Engineer: The binder covers a broad, mostly helical surface of the flagellar protein FliS from Desulfofervidus auxilii, where hydrophobic patches lie among charged side chains.

Target: MLKVYRNVQIETADRLQIVILLYEGAIEFIKKAQDCIKNKDIPAKNLYVSKAQDIILTLNDTLNMKAGGEIAQNLRRLYLFMNRYLLECSFQNNEKKLERLIKMLKRLKEAWVAIRKPKLSPSA

Starting design, a 90-residue minibinder: MAIASIAALVAAIIKAVEDDDDDDDEELTELIKKLMEAIREAPEQMLYSGEKIARRIFRRFLAPGRGRLTSAERRILRFVRRERRRRRRR

Computed backbone of the complex, before any changes:
Amino acid sequence: MLKVYRNVQIETADRLQIVILLYEGAIEFIKKAQDCIKNKDIPAKNLYVSKAQDIILTLNDTLNMKAGGEIAQNLRRLYLFMNRYLLECSFQNNEKKLERLIKMLKRLKEAWVAIRKPKLSPSA
Amino acid sequence: MAIASIAALVAAIIKAVEDDDDDDDEELTELIKKLMEAIREAPEQMLYSGEKIARRIFRRFLAPGRGRLTSAERRILRFVRRERRRRRRR
């Protein structure tokens, strides 16, 4: 009935929205780390990199490795790669590589946003 | 999927990011699109329950010695707290 439908869609949308917010936070912190590199504020850069890494680890924690099968396993591998890459870029103070990571995160976020929206019925 | 497995897609994405051979990133965009098409089929199966996710967020964001929360962390916490309150049925 209406209550059941509403509860199911809210729960699904809530989880997807959490994932989207996590992506947005990671992007924000990596951008702040870029600014810190530009201003030569290394302690602040390390703080924002650490915060971004915590968010990416939290994205890993959202994955149901049991029920999600191969897709969850491979998305986890991608998140673990992101954290390795982020740390390497931070050690190198490489703003260009950080920008590439931001681009990847933005594309992934946009795809999660598209999944969150109702499909099918709309204008066709 | 017949063309590339999910593992092959992720490996290609990682390689494209590490190689940094092309600033236009058209290959990377297409690989991510294909990966997300596979995720689109079963997003509910991939994610833990909202309660489990919320506990992980609280543990990481509110850990002692973490320093001050920024606006991004506060936005995430505010949303998670609101949704936990809504999800509880008394």
């Amino acid at each position: 009935m209406l209550k059941v439908y509403r509860n199911v869609q809210i729960e699904t949308a809530d989880r997807l929205q959490i994932v989207i917010l996590l992506y947005e936070g990671a992007i924000e912190f990596i951008k702040k780390a870029q600014d810190c590199i530009k201003n030569k504020d290394i302690p602040a850069k390390n703080l924002y990199v650490s915060k971004a890494q915590d968010i990416i680890l939290t994205l890993n924690d959202t994955l149901n490795m049991k029920a999600g099968g191969e897709i969850a396993q491979n998305l986890r591998r991608l998140y673990l790669f992101m954290n390795r890459y982020l740390l390497e870029c931070s050690f190198q103070n490489n703003e260009k590589k950080l920008e590439r990571l931001i681009k990847m995160l933005k594309r992934l976020k946009e795809a999660w946003v598209a999944i969150r929206k109702p499909k099918l019925s709309p204008s066709a | 999927m017949a063309i590339a497995s999910i593992a092959a897609l992720v490996a290609a994405i990682i390689k494209a990011v590490e190689d940094d051979d092309d600033d236009d990133d058209e290959e990377l965009t297409e690989l991510i699109k294909k990966l997300m098409e596979a995720i689109r089929e079963a997003p509910e199966q991939m994610l833990y329950s909202g309660e489990k996710i919320a506990r992980r967020i609280f543990r990481r964001f509110l850990a002692p010695g973490r320093g001050r929360l920024t606006s991004a962390e506060r936005r995430i916490l505010r949303f998670v707290r609101r949704e936990r309150r809504r999800r509880r049925r008394r």

Analyst: All structures and binding effects here are computed, and only experiments could confirm them. Mutated residues are the binder's, and their contact partners are the target's.

Engineer: The first trial combines Ile6→Lys, Ser49→Asn, Ile53→Glu and Glu73→Leu. Ile6 touches Glu70, Ile71 and Asn74, Ser49 grazes Arg15, Ile53 contacts Arg15, Ile18 and Thr62, and Glu73 pairs with Lys51. Characterise the outcome.

Analyst: Predicted binding is greatly impaired. Lys6 loses Asn74, Glu53 keeps only Thr62, and Leu73 gives up the salt bridge. Lost packing and charge pairing probably outweigh Asn49's new backbone bond to Thr62.

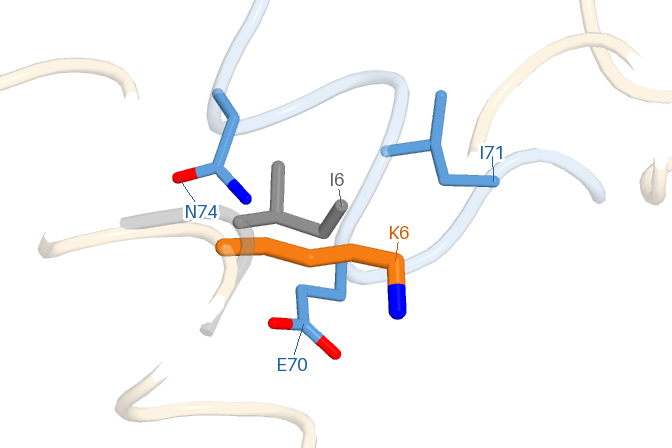
Ile6→Lys beside Glu70, Ile71 and Asn74, with the old side chain gray, the new one orange and target residues blue. Throughout, dashed lines are the polar contacts of just the one model drawn; the description keeps to bonds found in a majority of the models.

Engineer: Tell me plainly whether Phe61→Gln, Glu83→Leu and Arg89→Lys help or harm. Phe61 rests on Ile55, Glu83 sits against the like-charged Asp14, and Arg89 has no steady partner.

Analyst: They harm predicted binding. Leu83 removes the repulsion, but polar Gln61 leaves hydrophobic Ile55, the likelier cause.

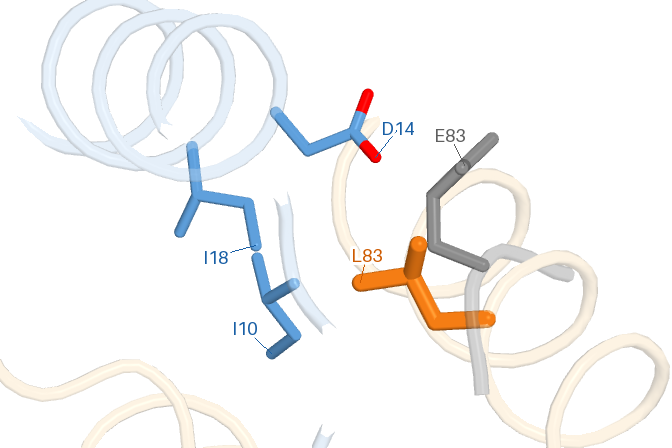
Glu83→Leu with target Ile10, Asp14 and Ile18.

Engineer: What would you anticipate from Glu18→Ala, Arg66→Gln and Phe79→Leu? Glu18 touches Phe81, Arg66 pairs with Asp54, and Phe79 covers Asp14, Gln17, Ile18 and Leu21.

Analyst: A predicted decline. Ala18 keeps Phe81 and Leu79 loses only Asp14, so I suspect the salt bridge that neutral Gln66 cannot make.

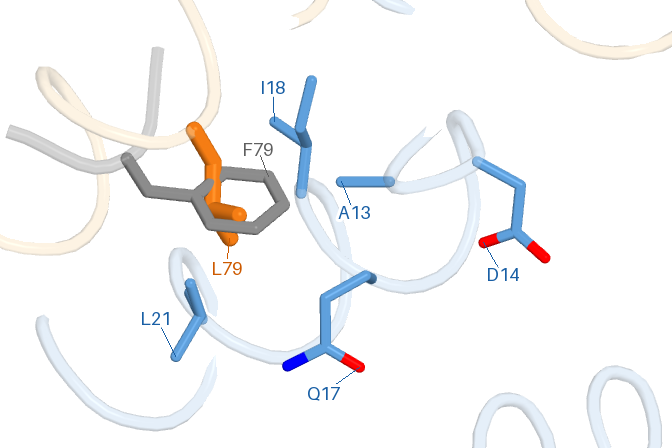
Phe79→Leu with target Ala13, Asp14, Gln17, Ile18 and Leu21.

Engineer: Would Val17→Glu, Leu28→Ile, Ala38→Gly and Met46→Arg hold the target more firmly? Val17 nestles against Phe81, Tyr85 and Met104, and Met46 against Ile71. Leu28 and Ala38 hardly reach the target.

Analyst: No, far less firmly in the model, and the binder shifts. Glu17 leaves its patch and Arg46 trades Ile71 for Ala67. Charges probably suit neither hydrophobic site.

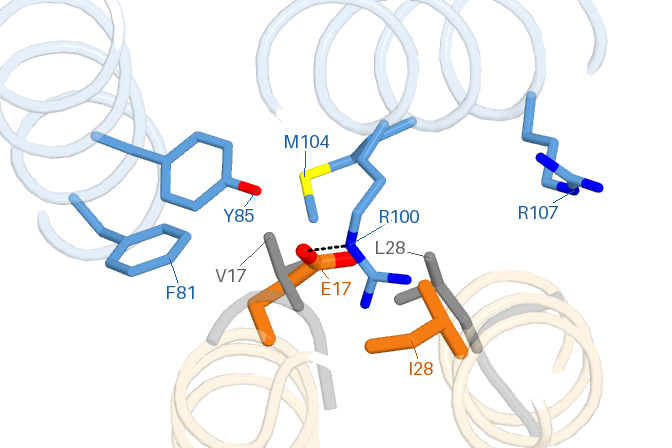
Val17→Glu and Leu28→Ile with target Phe81, Tyr85, Arg100, Met104 and Arg107.

Engineer: Characterise Asp20→Glu, Leu47→Ser and Tyr48→Ser. Asp20 pairs with Arg100. In the central loop, Leu47 contacts Arg15, Val19 and Thr62, and Tyr48 lies along Thr62, Leu63 and Asn64.

Analyst: Computed binding is severely impaired, and the pose changes. Glu20 loses the salt bridge. The serines make hydrogen bonds but seem too small and polar to replace the loop's packing.

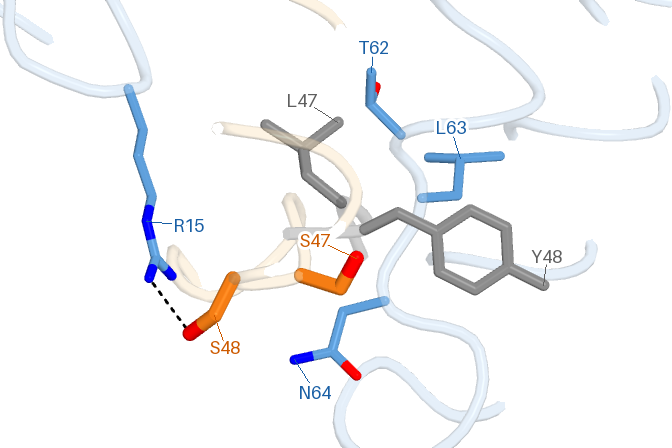
Leu47→Ser and Tyr48→Ser with target Arg15, Thr62, Leu63 and Asn64, the old binder laid onto the new pose.

Engineer: Do Ala38→Leu, Ile39→Val, Gly50→Thr and Glu83→Arg help or harm? Ala38 grazes Ile71, Ile39 meets Ile71, Leu75 and Trp112, Gly50 grazes Arg15, and Glu83 faces Asp14.

Analyst: They help, by prediction, and this becomes the running best. Leu38 still only brushes Ile71, and Val39 loses it. Thr50 hydrogen-bonds to Glu11, and Arg83 turns repulsion into a salt bridge with Asp14. Better matching to this acidic patch is plausible, though no mutation is isolated.

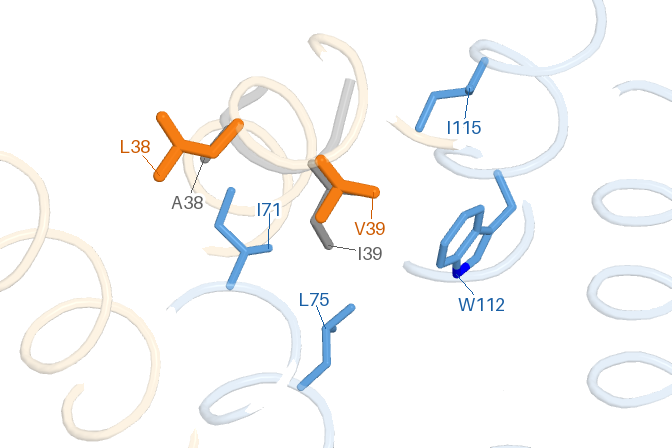
Ile39→Val and Ala38→Leu with target Ile71, Leu75, Trp112 and Ile115.

Engineer: On that design, what do you anticipate from Ile6→Ala, Asp24→Ala and Tyr48→Leu? Ile6 touches Ile71 and Asn74, Asp24 pairs with Arg100, and Tyr48 lies on Leu63 and Asn64.

Analyst: A predicted improvement, so these carry forward into the running best. Ala6 keeps both partners, while Ala24 loses its own. Leu48 adds packing on Thr62 and a backbone bond to Arg15, and neighbouring Leu47 reaches Leu16. The loop may simply sit better.

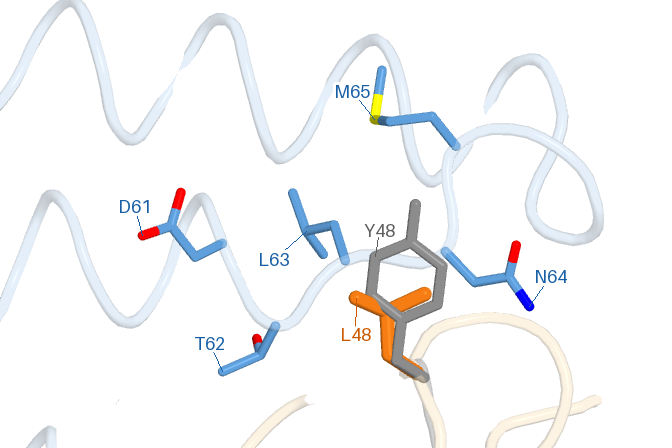
Tyr48→Leu with target Asp61, Thr62, Leu63, Asn64 and Met65.

Engineer: Would Ala7→Leu, Arg40→Ala, Gln45→Asp and Arg68→Ala tighten the hold? Ala7 is peripheral, Arg40 touches Ile115, Gln45 makes a backbone bond with Gly68, and Arg68 makes one to Lys51.

Analyst: No, the modelled hold is much looser and the binder moves. Leu7 meets Asn74, Ala68 loses contact, and Asp45 leaves Gly68 for Thr12 and Arg15. Its new salt bridge may pull the loop out of place.

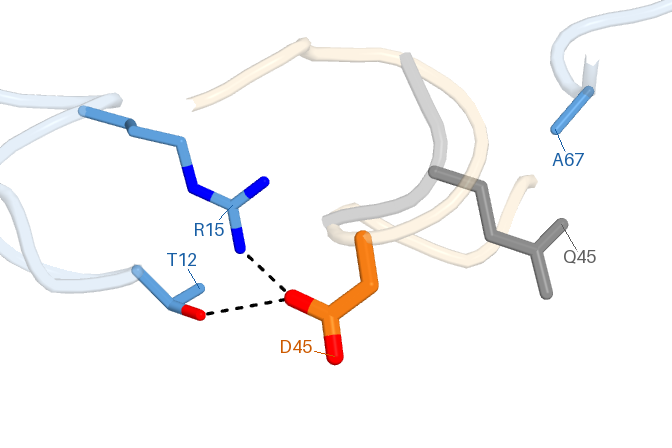
Gln45→Asp with target Thr12, Arg15 and Ala67.

Engineer: Characterise Ala7→Gln, Met46→Val, Arg60→Ala and Arg87→Tyr. Ala7 barely makes contact, Met46 touches Gly68 and Ile71, Arg60 pairs with Asp61, and Arg87 with Glu11 and Asp14.

Analyst: Predicted binding is essentially unchanged. Val46 keeps Ile71 and its backbone bond to Asn64, while Tyr87 hydrogen-bonds to Asp14. Both arginines' salt bridges appear dispensable here.

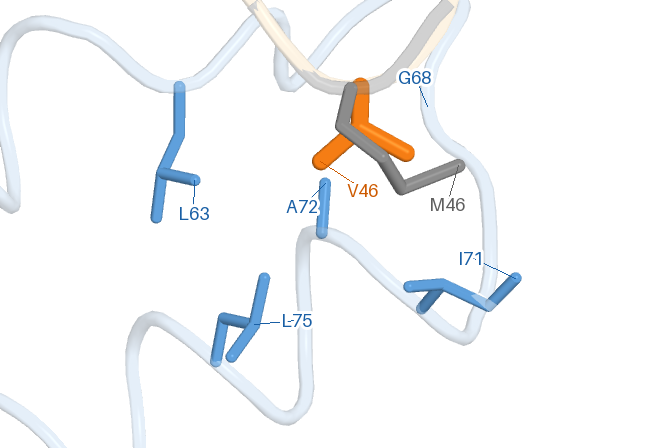
Met46→Val with target Leu63, Gly68, Ile71, Ala72 and Leu75.

Engineer: Do Ala7→Leu, Leu47→Pro, Ile53→Thr and Glu73→Arg help or harm? Ala7 is peripheral, Leu47 sits among Arg15, Leu16, Val19, Thr62 and Trp112, Ile53 covers Ile18, and Glu73 pairs with Lys51.

Analyst: They harm predicted binding badly, and the pose shifts. Pro47 moves to Ile71, Ala72 and Leu75, Thr53 loses its packing, and Arg73 loses contact, perhaps repelled by Lys51. Any of these could contribute.

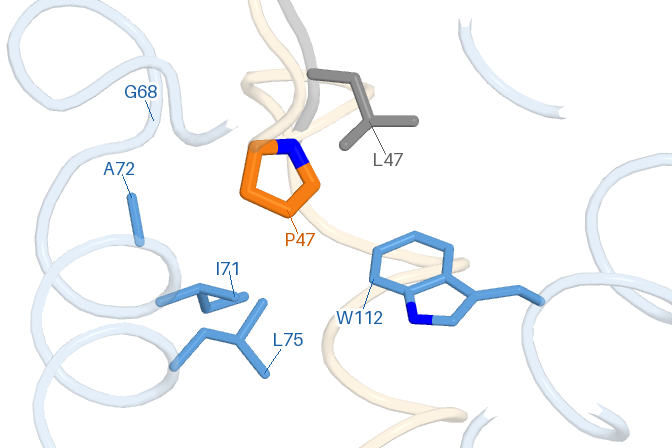
Leu47→Pro with target Gly68, Ile71, Ala72, Leu75 and Trp112, the old binder laid onto the new pose.

Engineer: What would you expect from Ala6→Val, Glu18→Thr, Glu44→Gly and Met46→Tyr? Ala6 and Met46 touch Ile71, Glu18 touches Phe81, and Glu44's backbone bonds to Arg15.

Analyst: A steep predicted decline. Val6 keeps its partners, but Thr18 and Gly44 nearly lose theirs, and Tyr46 swaps Ile71 for Ala67. Flexible glycine and a bulky ring may unsettle the loop.

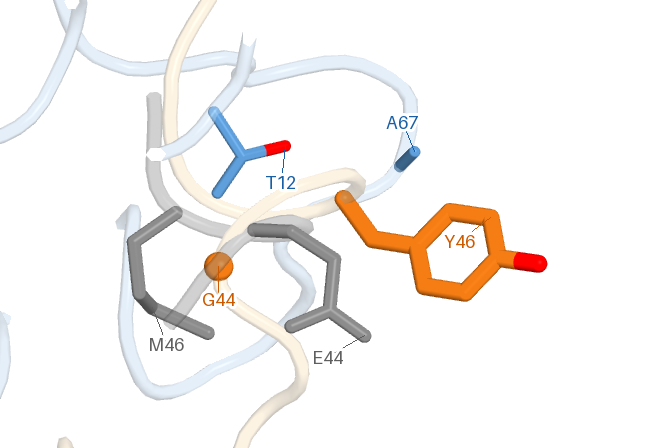
Met46→Tyr and Glu44→Gly with target Thr12 and Ala67, the old binder laid onto the new pose.

Engineer: Would Met46→Leu, Leu47→Phe and Arg87→Lys bind more firmly? Met46 rests on Ile71, Leu47 fills the pocket by Val19 and Trp112, and Arg87 pairs with Glu11 and Asp14.

Analyst: No, about as firmly in the model. Leu46 also reaches Leu63, Ala72, Leu75 and Trp112, Phe47 keeps the pocket, and Lys87 keeps Glu11. Lost backbone bonds to Arg15 may offset the added packing.

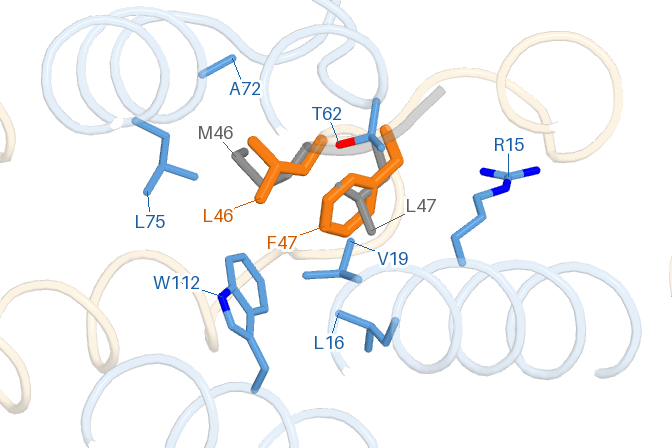
Leu47→Phe and Met46→Leu with target Arg15, Leu16, Val19, Thr62, Ala72, Leu75 and Trp112.

Engineer: Characterise Asp20→Pro, Thr29→Ser, Met46→Val and Phe79→Val. Asp20 pairs with Arg100, Thr29 hydrogen-bonds to Arg107, Met46 touches Ile71, and Phe79 covers Gln17, Ile18 and Leu21.

Analyst: Computed binding hardly changes. Both polar links go, Val46 keeps Ile71, and Val79 keeps only Leu21. The lost contacts seem secondary.

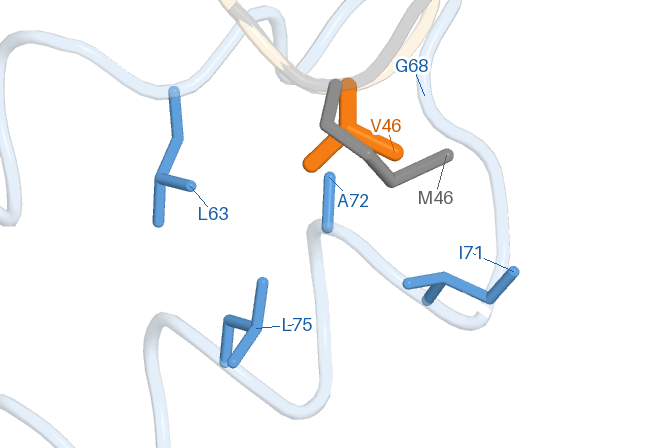
Met46→Val with target Leu63, Gly68, Ile71, Ala72 and Leu75.

Engineer: Do Gln45→Arg, Arg66→Met and Ile76→Glu help or harm? Gln45 meets Ala67 and Gly68, Arg66 pairs with Asp54, and Ile76 lies on Leu21 and Leu22.

Analyst: They harm, as modelled. Arg45 preserves its contacts, while Met66 and Glu76 lose theirs. Methionine cannot pair with an acid and glutamate suits leucines poorly, so both are suspects.

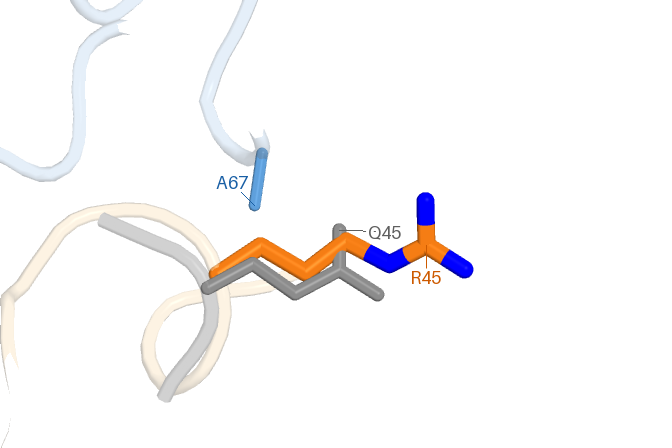
Gln45→Arg with target Ala67.

Engineer: What do you anticipate from Leu47→Asn, Ile53→Val, Arg56→Ile and Val80→Glu? Leu47 occupies its pocket, Ile53 and Val80 both contact Ile18, and Arg56 touches Asp61.

Analyst: A large predicted decline. Asn47 leaves for Asn64, Ile56 moves to Thr58, Val53 barely reaches Ile18, and Glu80 loses it. Stripping hydrophobic cover from the pocket and Ile18 is the likely cost.

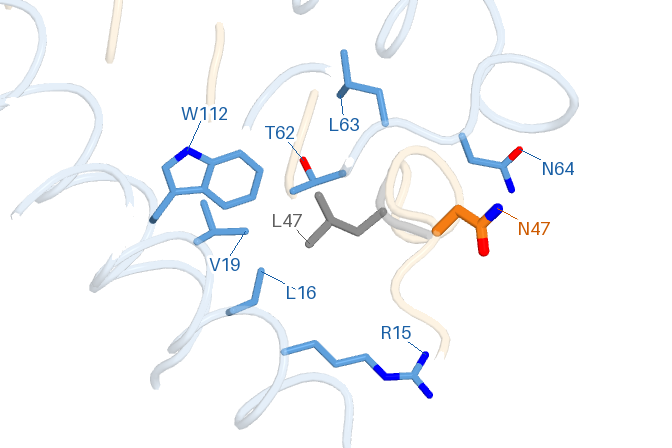
Leu47→Asn with target Arg15, Leu16, Val19, Thr62, Leu63, Asn64 and Trp112.

Engineer: Would Val10→Ala, Asp20→Pro, Phe79→Val and Arg87→Ala strengthen the grip? Val10 touches Asn74 and Leu78, Asp20 pairs with Arg100, Phe79 covers Gln17, Ile18 and Leu21, and Arg87 pairs with Glu11 and Asp14.

Analyst: No, the predicted grip is far weaker, with a shifted pose. Ala10 keeps its partners, Val79 now meets Asp14 and Ile18, and Ala87 touches nothing steadily. Pro20 and Val79 are tolerated in an earlier trial, which points to the alanines or the combination, but the contacts don't settle it.

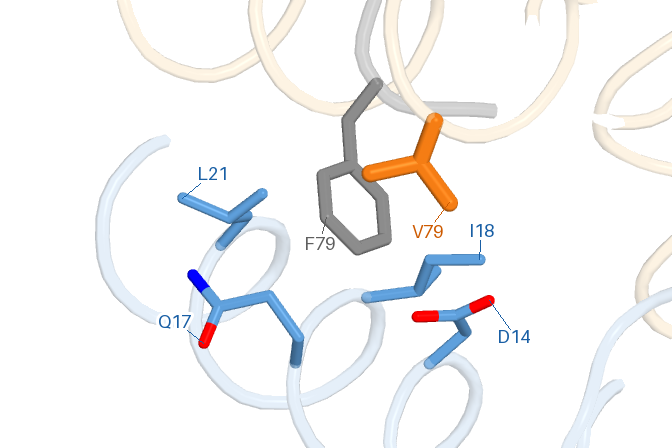
Phe79→Val with target Asp14, Gln17, Ile18 and Leu21.

Engineer: Characterise Thr50→Glu, Arg56→Tyr, Arg66→Gln and Arg87→Tyr. Thr50 hydrogen-bonds to Glu11, and the arginines meet Asp61, Asp54, and Glu11 with Asp14, respectively.

Analyst: Predicted binding is impaired. Glu50 turns to Arg15, Tyr56 meets Leu22 and Thr58, Tyr87 moves to Gln9, and Gln66 loses contact. Abandoning the target's acidic residues probably costs more than the new contacts return.

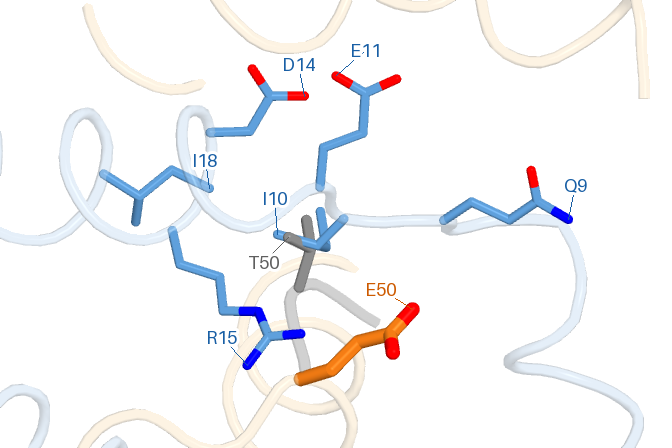
Thr50→Glu with target Gln9, Ile10, Glu11, Asp14, Arg15 and Ile18.

Engineer: Which design comes out best overall?

Analyst: The one carrying Ala38→Leu, Ile39→Val, Gly50→Thr and Glu83→Arg, followed by Ile6→Ala, Asp24→Ala and Tyr48→Leu. It is predicted to bind better than the start, with a confidently modelled interface.

Its sequence: MAIASAAALVAAIIKAVEDDDDDADEELTELIKKLMELVREAPEQMLLSTEKIARRIFRRFLAPGRGRLTSAERRILRFVRRRRRRRRRR

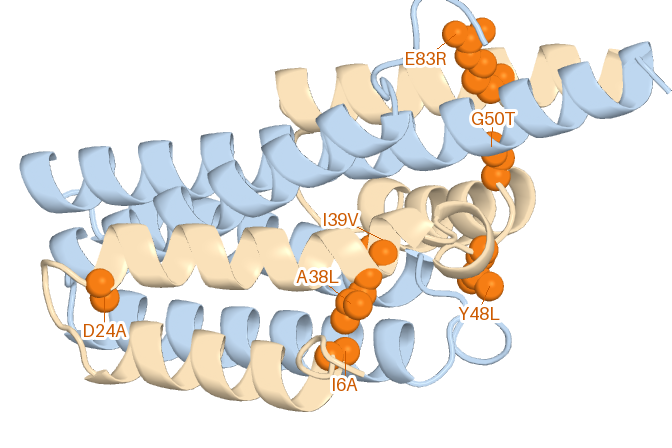
The final complex, with the target pale blue, the binder pale orange and side chains that differ from the start as orange spheres.

Engineer: What does this target want from a binder?

Analyst: Mutations come in groups, so single-position preferences are inferences. The predictions favor a hydrophobic central loop: methionine, valine or leucine at binder position 46 against target Ile71, leucine or phenylalanine at 47 by Val19 and Trp112, and leucine at 48 along Thr62 to Asn64. They also favor keeping the binder's Val17, Ile53, Phe61, Ile76 and Val80 on their hydrophobic patches.

Around these, they favor complementary polar partners: binder Thr50 and Arg83 at target Glu11 and Asp14, Arg66 at Asp54, and Glu73 at Lys51. They disfavor charges on the hydrophobic patches, serine, asparagine or proline at 47, and loop changes that gain a polar contact at the expense of the loop's fit.